Nanobody substitutions against a Cupin 2 barrel protein

The target is a Cupin 2 conserved barrel domain-containing protein from Burkholderiales.

Target sequence: MGLLPCAPHGLANRLAFLPLRSLLMNLRHPSPLAGAYALDAAEPMAVAPVSTLQVGRCWFGQGTRSPPEGFRTSAAHEIAYVLRGRLLVQTESGSFEAVAGDTLTTSPAEPHSSTALEDSEVFFVLLDPK

Starting nanobody binder: QVQLVESGGGPVEAGGSLRLSCAASGRTSDSLVMAWFRQAPGKEREFLSVLYWRVGATSIADSVKGRFTMSRDPAKITVYLQMNGLKPEDTAVYYCAARHLSRRRFVDDPSEYSDWGQGTQVTVSS

Predicted structure:
């Protein structure tokens, strides 16, 4: 949640859609933005009713894997923005690299892991269900 | 340019094992990313695995997880694909591919890889 400074009341967003890979965990590459006003937004996603929201930032030194072994699963939806660096993200449906400027979203219970291919920093939001 | 030479293919009985090797030379560095793909007749190239040289991280495609393992010999800039429990469906030409870390991000897309070996045939009889 948060302020959406780009979205006027009642006006639909018409920015060109950039294709997202068809994964349970969605990686979104930033589109170029220019001019006095621009918006780059993914399609809305449905979420279960939320009980808590957690915001944070995480640092991954080069070579660090999270979790150290196996895969993480969670009841939460996770939204992550890569502030810097490059991560190898491994999921049930495939692997991909996420770099600075990318956003990641996950559905609950999707097993995943991340390995820093270089020093990396991630801003995240966790939405825990009721 | 990175030059890649695969070896270790051949005929094998169902249930058997093979280890493929891919030696890299030329313009190599720790930013090297090496991958295995395969192509069965009439099909598109299928991603199998990737190894990131800088940190030693690997990923394996779900279709072969538990049967195939990727590894490396750091002394020789060589990667291996250990294939166990082989099935007739594994019959294909196996390719080694390489790239360097870049802005391209999909590890399973053949177009992300700039250098390719000539391939080695694996034939699994029933």
């Amino acid at each position: 949640m948060g302020l959406l400074p780009c979205a006027p009341h009642g006006l639909a967003n018409r920015l060109a859609f950039l294709p997202l890979r068809s994964l349970l965990m969605n990686l979104r590459h930033p589109s170029p933005l220019a001019g006095a006003y621009a918006l780059d937004a993914a399609e809305p996603m449905a979420v279960a009713p939320v009980s808590t929201l957690q915001v944070g930032r995480c640092w991954f030194g080069q070579g660090t894997r999270s979790p150290p072994e196996g895969f993480r699963t969670s009841a939460a939806h996770e939204i992550a923005y890569v502030l810097r660096g490059r991560l190898l993200v491994q999921t049930e449906s495939g692997s991909f690299e996420a770099v600075a400027g990318d956003t990641l979203t996950t559905s609950p219970a999707e097993p995943h892991s991340s390995t820093a291919l270089e020093d990396s920093e991630v801003f995240f939001v966790l939405l825990d269900p009721k | 340019q990175v030059q890649l030479v695969e070896s270790g293919g051949g005929p094998v009985e169902a249930g058997g094992s093979l280890r493929l090797s891919c030696a890299a030379s030329g313009r190599t560095s720790d930013s090297l990313v090496m991958a295995w793909f395969r192509q069965a007749p009439g099909k598109e190239r299928e991603f199998l695995s990737v190894l990131y040289w800088r940190v030693g991280a690997t990923s394996i495609a779900d279709s072969v997880k538990g049967r195939f393992t990727m590894s490396r010999d750091p002394a020789k800039i060589t990667v291996y694909l250990q294939m166990n429990g082989l099935k007739p469906e594994d019959t294909a030409v196996y390719y080694c591919a390489a790239r360097h870390l870049s802005r391209r991000r999909f590890v399973d897309d053949p177009s992300e890889y700039s250098d390719w070996g000539q391939g080695t045939q694996v034939t699994v009889s029933s």

All structures and changes in binding described here come from computation, and none has been measured.

Step 1 alters the binder's CDR3 loop by R105G and V107S. R105 contacts target H29, E97 and V99 and forms a salt bridge with target D102, while V107 rests against target S95. The predicted grip is greatly loosened. The variant has no reliable placement, plausibly because it gives up both charge and packing surface, though the two substitutions cannot be judged separately. The starting sequence remains the working design.

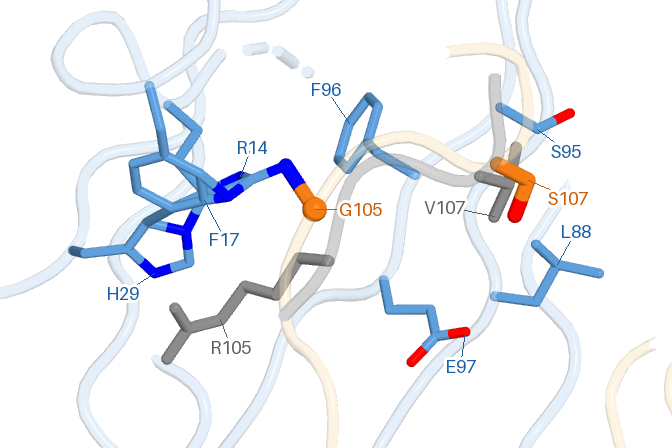
R105G and V107S near target H29, S95 and E97, with old side chains in gray, new ones in orange and target residues in blue. Each close-up shows one of several predicted models, with close polar atoms joined by dashes; some don't hold up in repeat predictions, and the text doesn't count them.

Step 2 makes R54K in the binder's CDR2 loop, where the arginine lies against target Q62. The substitution has essentially no effect on predicted binding and is not kept. Lysine also lies against Q62, suggesting that either long, positive side chain can supply this contact.

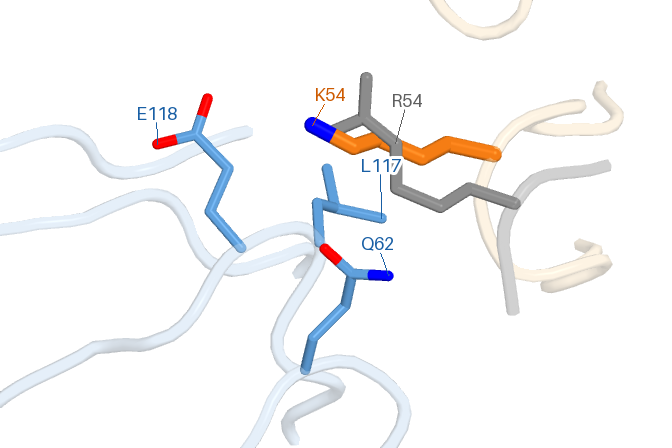
R54K beside target Q62, L117 and E118.

Step 3 is L101T in CDR3, replacing a leucine that only grazes target R86, E97 and L117. The prediction is about neutral, and the leucine stays. Threonine makes no lasting contact; elsewhere, binder S59 gains a hydrogen bond to target Q90, and binder R105 loses its packing against target V99. The leucine's hydrophobic bulk appears to add little.

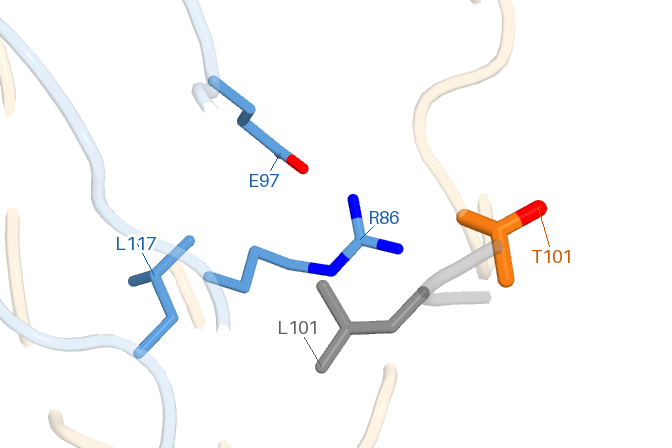
L101T with target R86, E97 and L117.

Step 4 introduces G56D at a CDR2 glycine with no persistent target contact. Compared with the working design, the computed outcome is a wash, and the glycine is retained. The aspartate does not engage the target either, which probably explains why its charge matters so little.

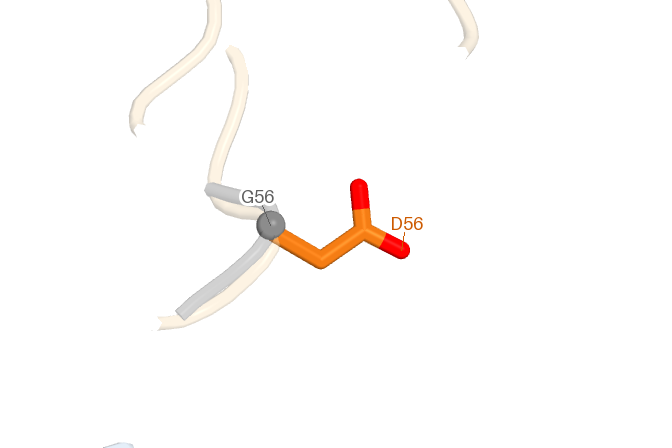
G56D, with no target residue close enough to be drawn.

Step 5 alters CDR2 by V55L and S59D. V55 sits against target Q62, G63 and L117, while S59 touches target Q90 and hydrogen bonds to target S95. The modelled hold on the target becomes much weaker, and the pair is dropped. No dependable bound arrangement emerges. Leucine may crowd the valine's site, or aspartate may fail to replace a hydroxyl that can donate a hydrogen bond.

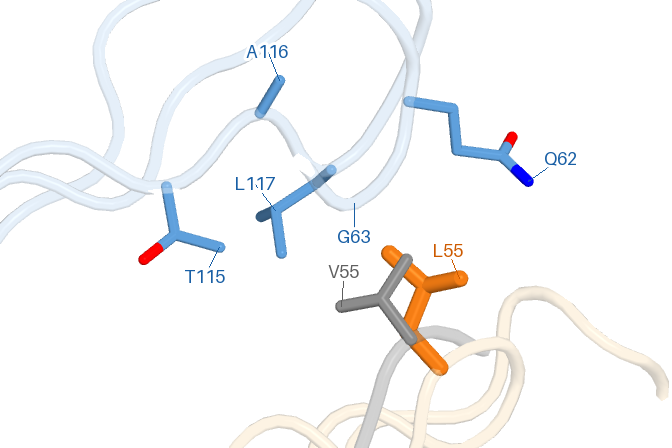
V55L among target Q62, G63, T115, A116 and L117.

Step 6 makes A57Q in CDR2, where the alanine's methyl group meets target T115. This substitution impairs predicted binding and is set aside. The glutamine's contacts are uncertain, but a longer, polar side chain may be hard to fit so close to the target strand.

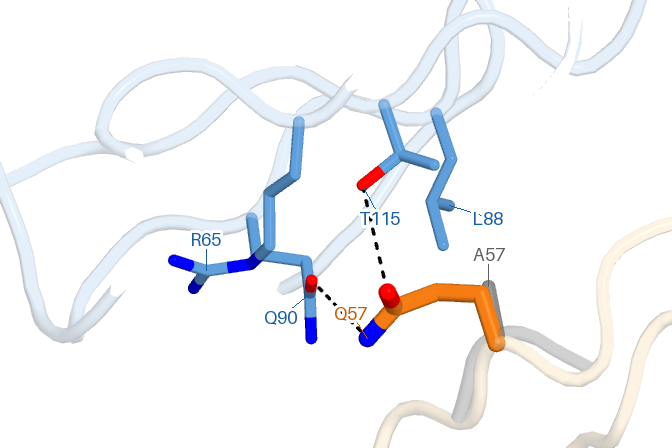
A57Q near target R65, L88, Q90 and T115.

Step 7 combines R103Y and R104F in CDR3. Both arginines brush target R86, and R104 also lightly touches target E97. The pair is predicted to be unfavorable and is not carried forward. The variant cannot be placed with confidence. Trading flexible, positive side chains for aromatic rings could disturb the loop's fit or reduce its attraction to the target's acidic residues.

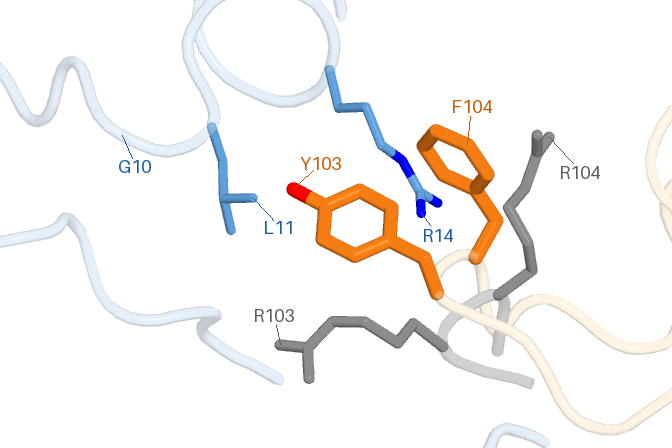
R103Y and R104F with target G10, L11 and R14.

Step 8 is R99K, at a CDR3 arginine that forms a salt bridge with target E97. Against the working design, the predicted outcome is a loss, so the arginine stays. The model leaves the lysine's contacts unresolved. Since the charge is preserved, the salt bridge probably depends on arginine's reach or the hydrogen-bonding geometry of its guanidinium group.

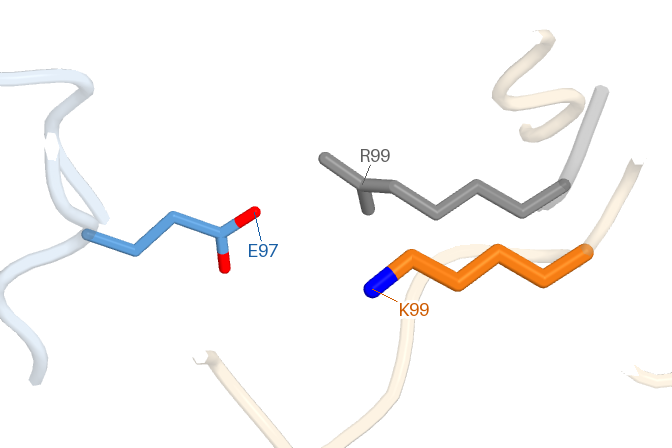
R99K with target E97.

Step 9 alters CDR3 by S102Q and V107S. The backbone of binder S102 hydrogen bonds to target R86, and V107 leans on target S95. The computed grip is far looser, and neither substitution is kept. There is no trustworthy complex to inspect. V107S also appears in step 1, which casts suspicion on losing the valine's nonpolar surface, although neither step isolates it.

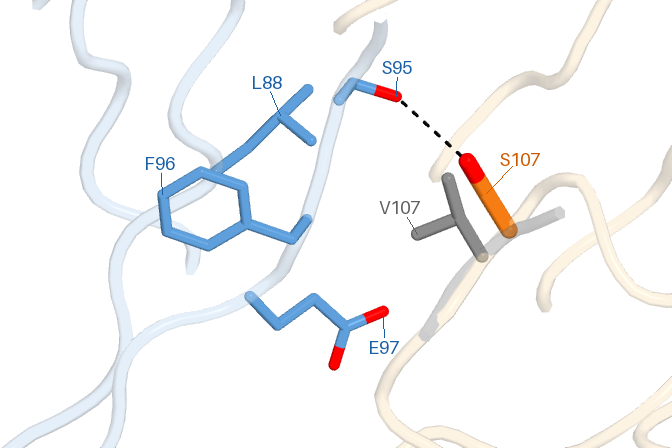
V107S beside target L88, S95, F96 and E97.

Step 10 introduces A57N at the CDR2 alanine that touches target T115. The substitution severely impairs predicted binding and is discarded. The variant finds no convincing position on the target. Both asparagine and glutamine fare worse than alanine, suggesting that a larger, polar group is unwelcome here. The contacts do not explain why the shorter amide costs more.

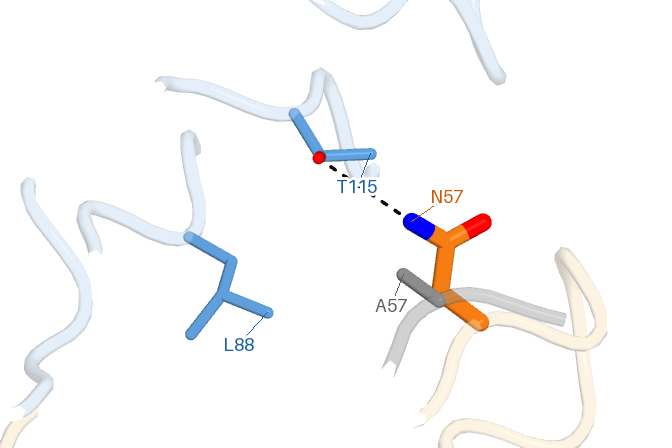
A57N near target L88 and T115.

Step 11 pairs R54Y with T58N in CDR2. R54 lies along target Q62, and the backbone of T58 hydrogen bonds to target Q90. The prediction is unfavorable, leaving the working design unchanged. The new contacts cannot be assigned. A rigid ring may suit binder position 54 less well than arginine or lysine, or losing the branched threonine may shift the backbone.

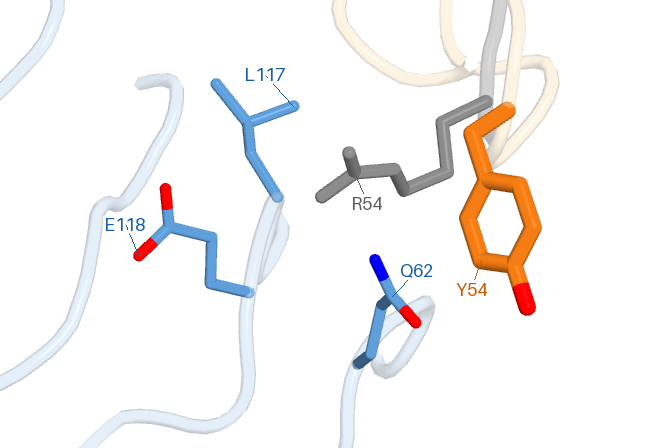
R54Y beside target Q62, L117 and E118.

Step 12 makes L101G and R105Y in CDR3. L101 skims the target, whereas R105 hydrogen bonds to target H29, pairs backbones with target E97 and forms the salt bridge to target D102. Relative to the working design, the modelled result is a loss, and the pair is dropped. The bound geometry is uncertain. Tyrosine cannot replace the salt bridge, a plausible cause, but glycine may also loosen the loop in a way that threonine in step 3 does not.

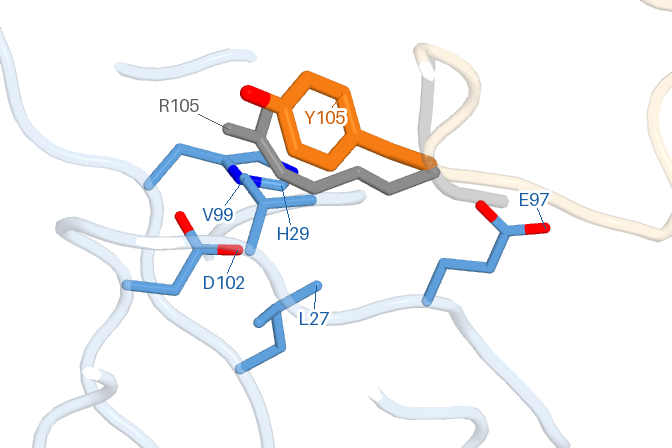
R105Y with target L27, H29, E97, V99 and D102.

Step 13 alters the binder by Y52H in CDR2 and R105N in CDR3. Y52 lies across target L88, E97 and L117 and hydrogen bonds to E97, while R105 reaches target H29, E97, V99 and D102. The predicted grip weakens sharply, and both original residues stay. The variant has no well-defined binding position. Both replacements are shorter, so histidine may cover less of the leucine patch, and neutral asparagine cannot form a salt bridge.

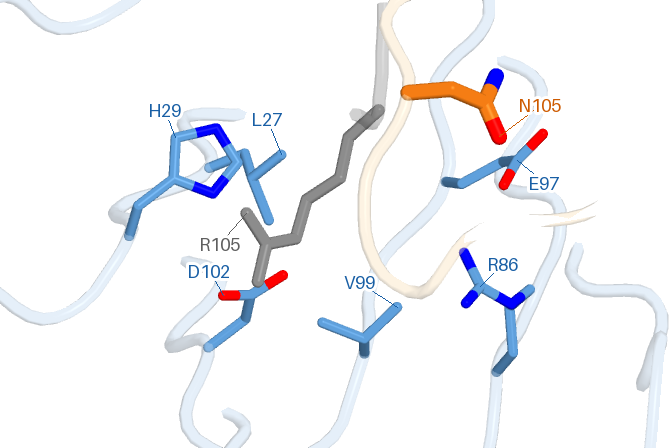
R105N, laid onto the earlier design's pose, with target L27, H29, R86, E97, V99 and D102.

Step 14 is R103G in CDR3, where the arginine makes only glancing contact with target R86. The substitution improves predicted binding, and this variant becomes the working design. The backbone of G103 hydrogen bonds to R86. Removing a bulky, positive side chain beside another arginine probably eases repulsion and lets the main chain approach. Step 7 also removes this charge, but puts a ring in its place and changes binder R104 too. Elsewhere, target Q90 now hydrogen bonds to binder S59 instead of the T58 backbone, and binder R105 loses its contacts with target H29.

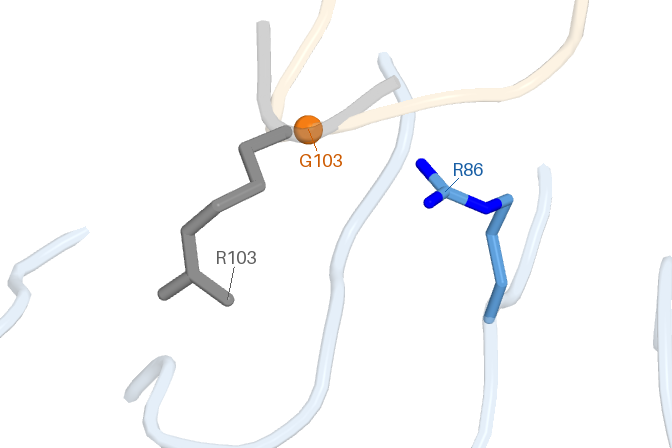
R103G beside target R86.

Step 15 adds S102G and F106S in CDR3. In the working design, binder S102 now only grazes target R86, and F106 nestles against target L24, L27 and F96. The pair is predicted to be favorable, and both substitutions are carried forward. G102 still just brushes R86, and S106 has no stable target contact. Binder R104 gains a hydrogen bond to the backbone of target A100, and binder V107 gains packing against target F96. The hydrogen bond from binder S59 to target Q90 is lost, as is the backbone pairing of binder R105 with target E97. A slimmer, more flexible loop may settle differently and let V107 reach F96, but neither substitution can be credited alone.

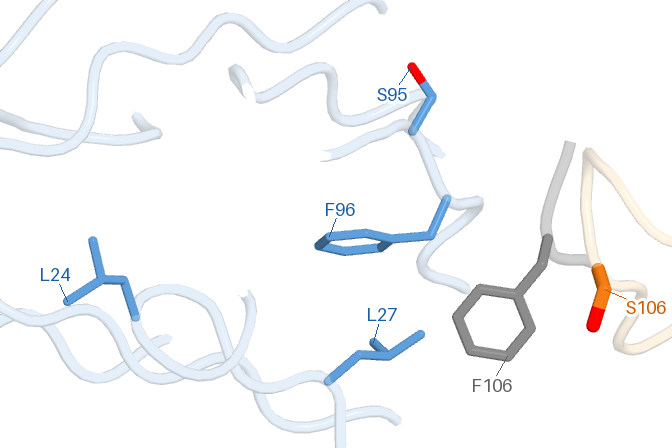
F106S with target L24, L27, S95 and F96.

The best design overall carries S102G, R103G and F106S. It is predicted to bind far better than the starting nanobody, with moderate confidence in the modelled interface.

Final sequence: QVQLVESGGGPVEAGGSLRLSCAASGRTSDSLVMAWFRQAPGKEREFLSVLYWRVGATSIADSVKGRFTMSRDPAKITVYLQMNGLKPEDTAVYYCAARHLGGRRSVDDPSEYSDWGQGTQVTVSS

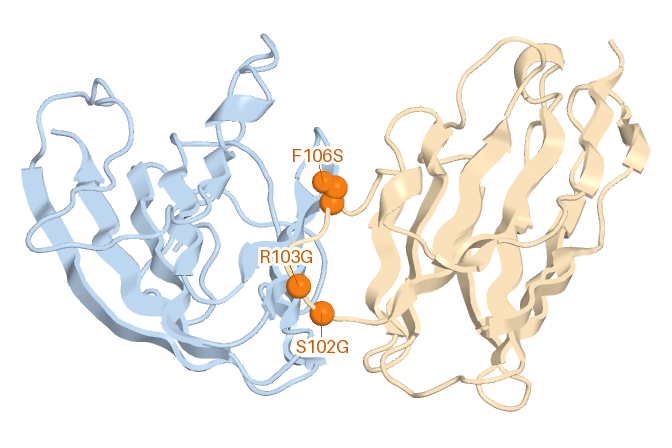
The whole final complex, with the target in pale blue, the binder in pale orange and the side chains that differ from the start as orange spheres.

The predictions favor a binder anchored around target E97, with arginine at binder position 99 for the salt bridge and tyrosine at position 52 to hydrogen bond to E97 and cover target L88 and L117. Compact side chains line the neighboring strands: binder V55 meets target G63 and L117, binder S59 hydrogen bonds to target S95, and binder V107 rests on target S95 and F96. Support for Y52, V55, S59 and V107 comes only from their contacts and from paired substitutions. At binder position 54, either arginine or lysine serves against target Q62.

In CDR3, the predictions favor glycine at position 103, offering its backbone to target R86, and small residues at 102 and 106 taken together. They also favor an arginine facing target H29, V99 and D102. Binder R105 fills that role at the start, and R104 fills it in the final model, where it also contacts target P30 and A100. Every variant that replaces either arginine fares worse, though each carries a second substitution.

The models argue against lysine at binder position 99, amide side chains in place of A57, and a bulky positive residue at 103. G56D and L101T, which have little contact with the target, offer no predicted benefit.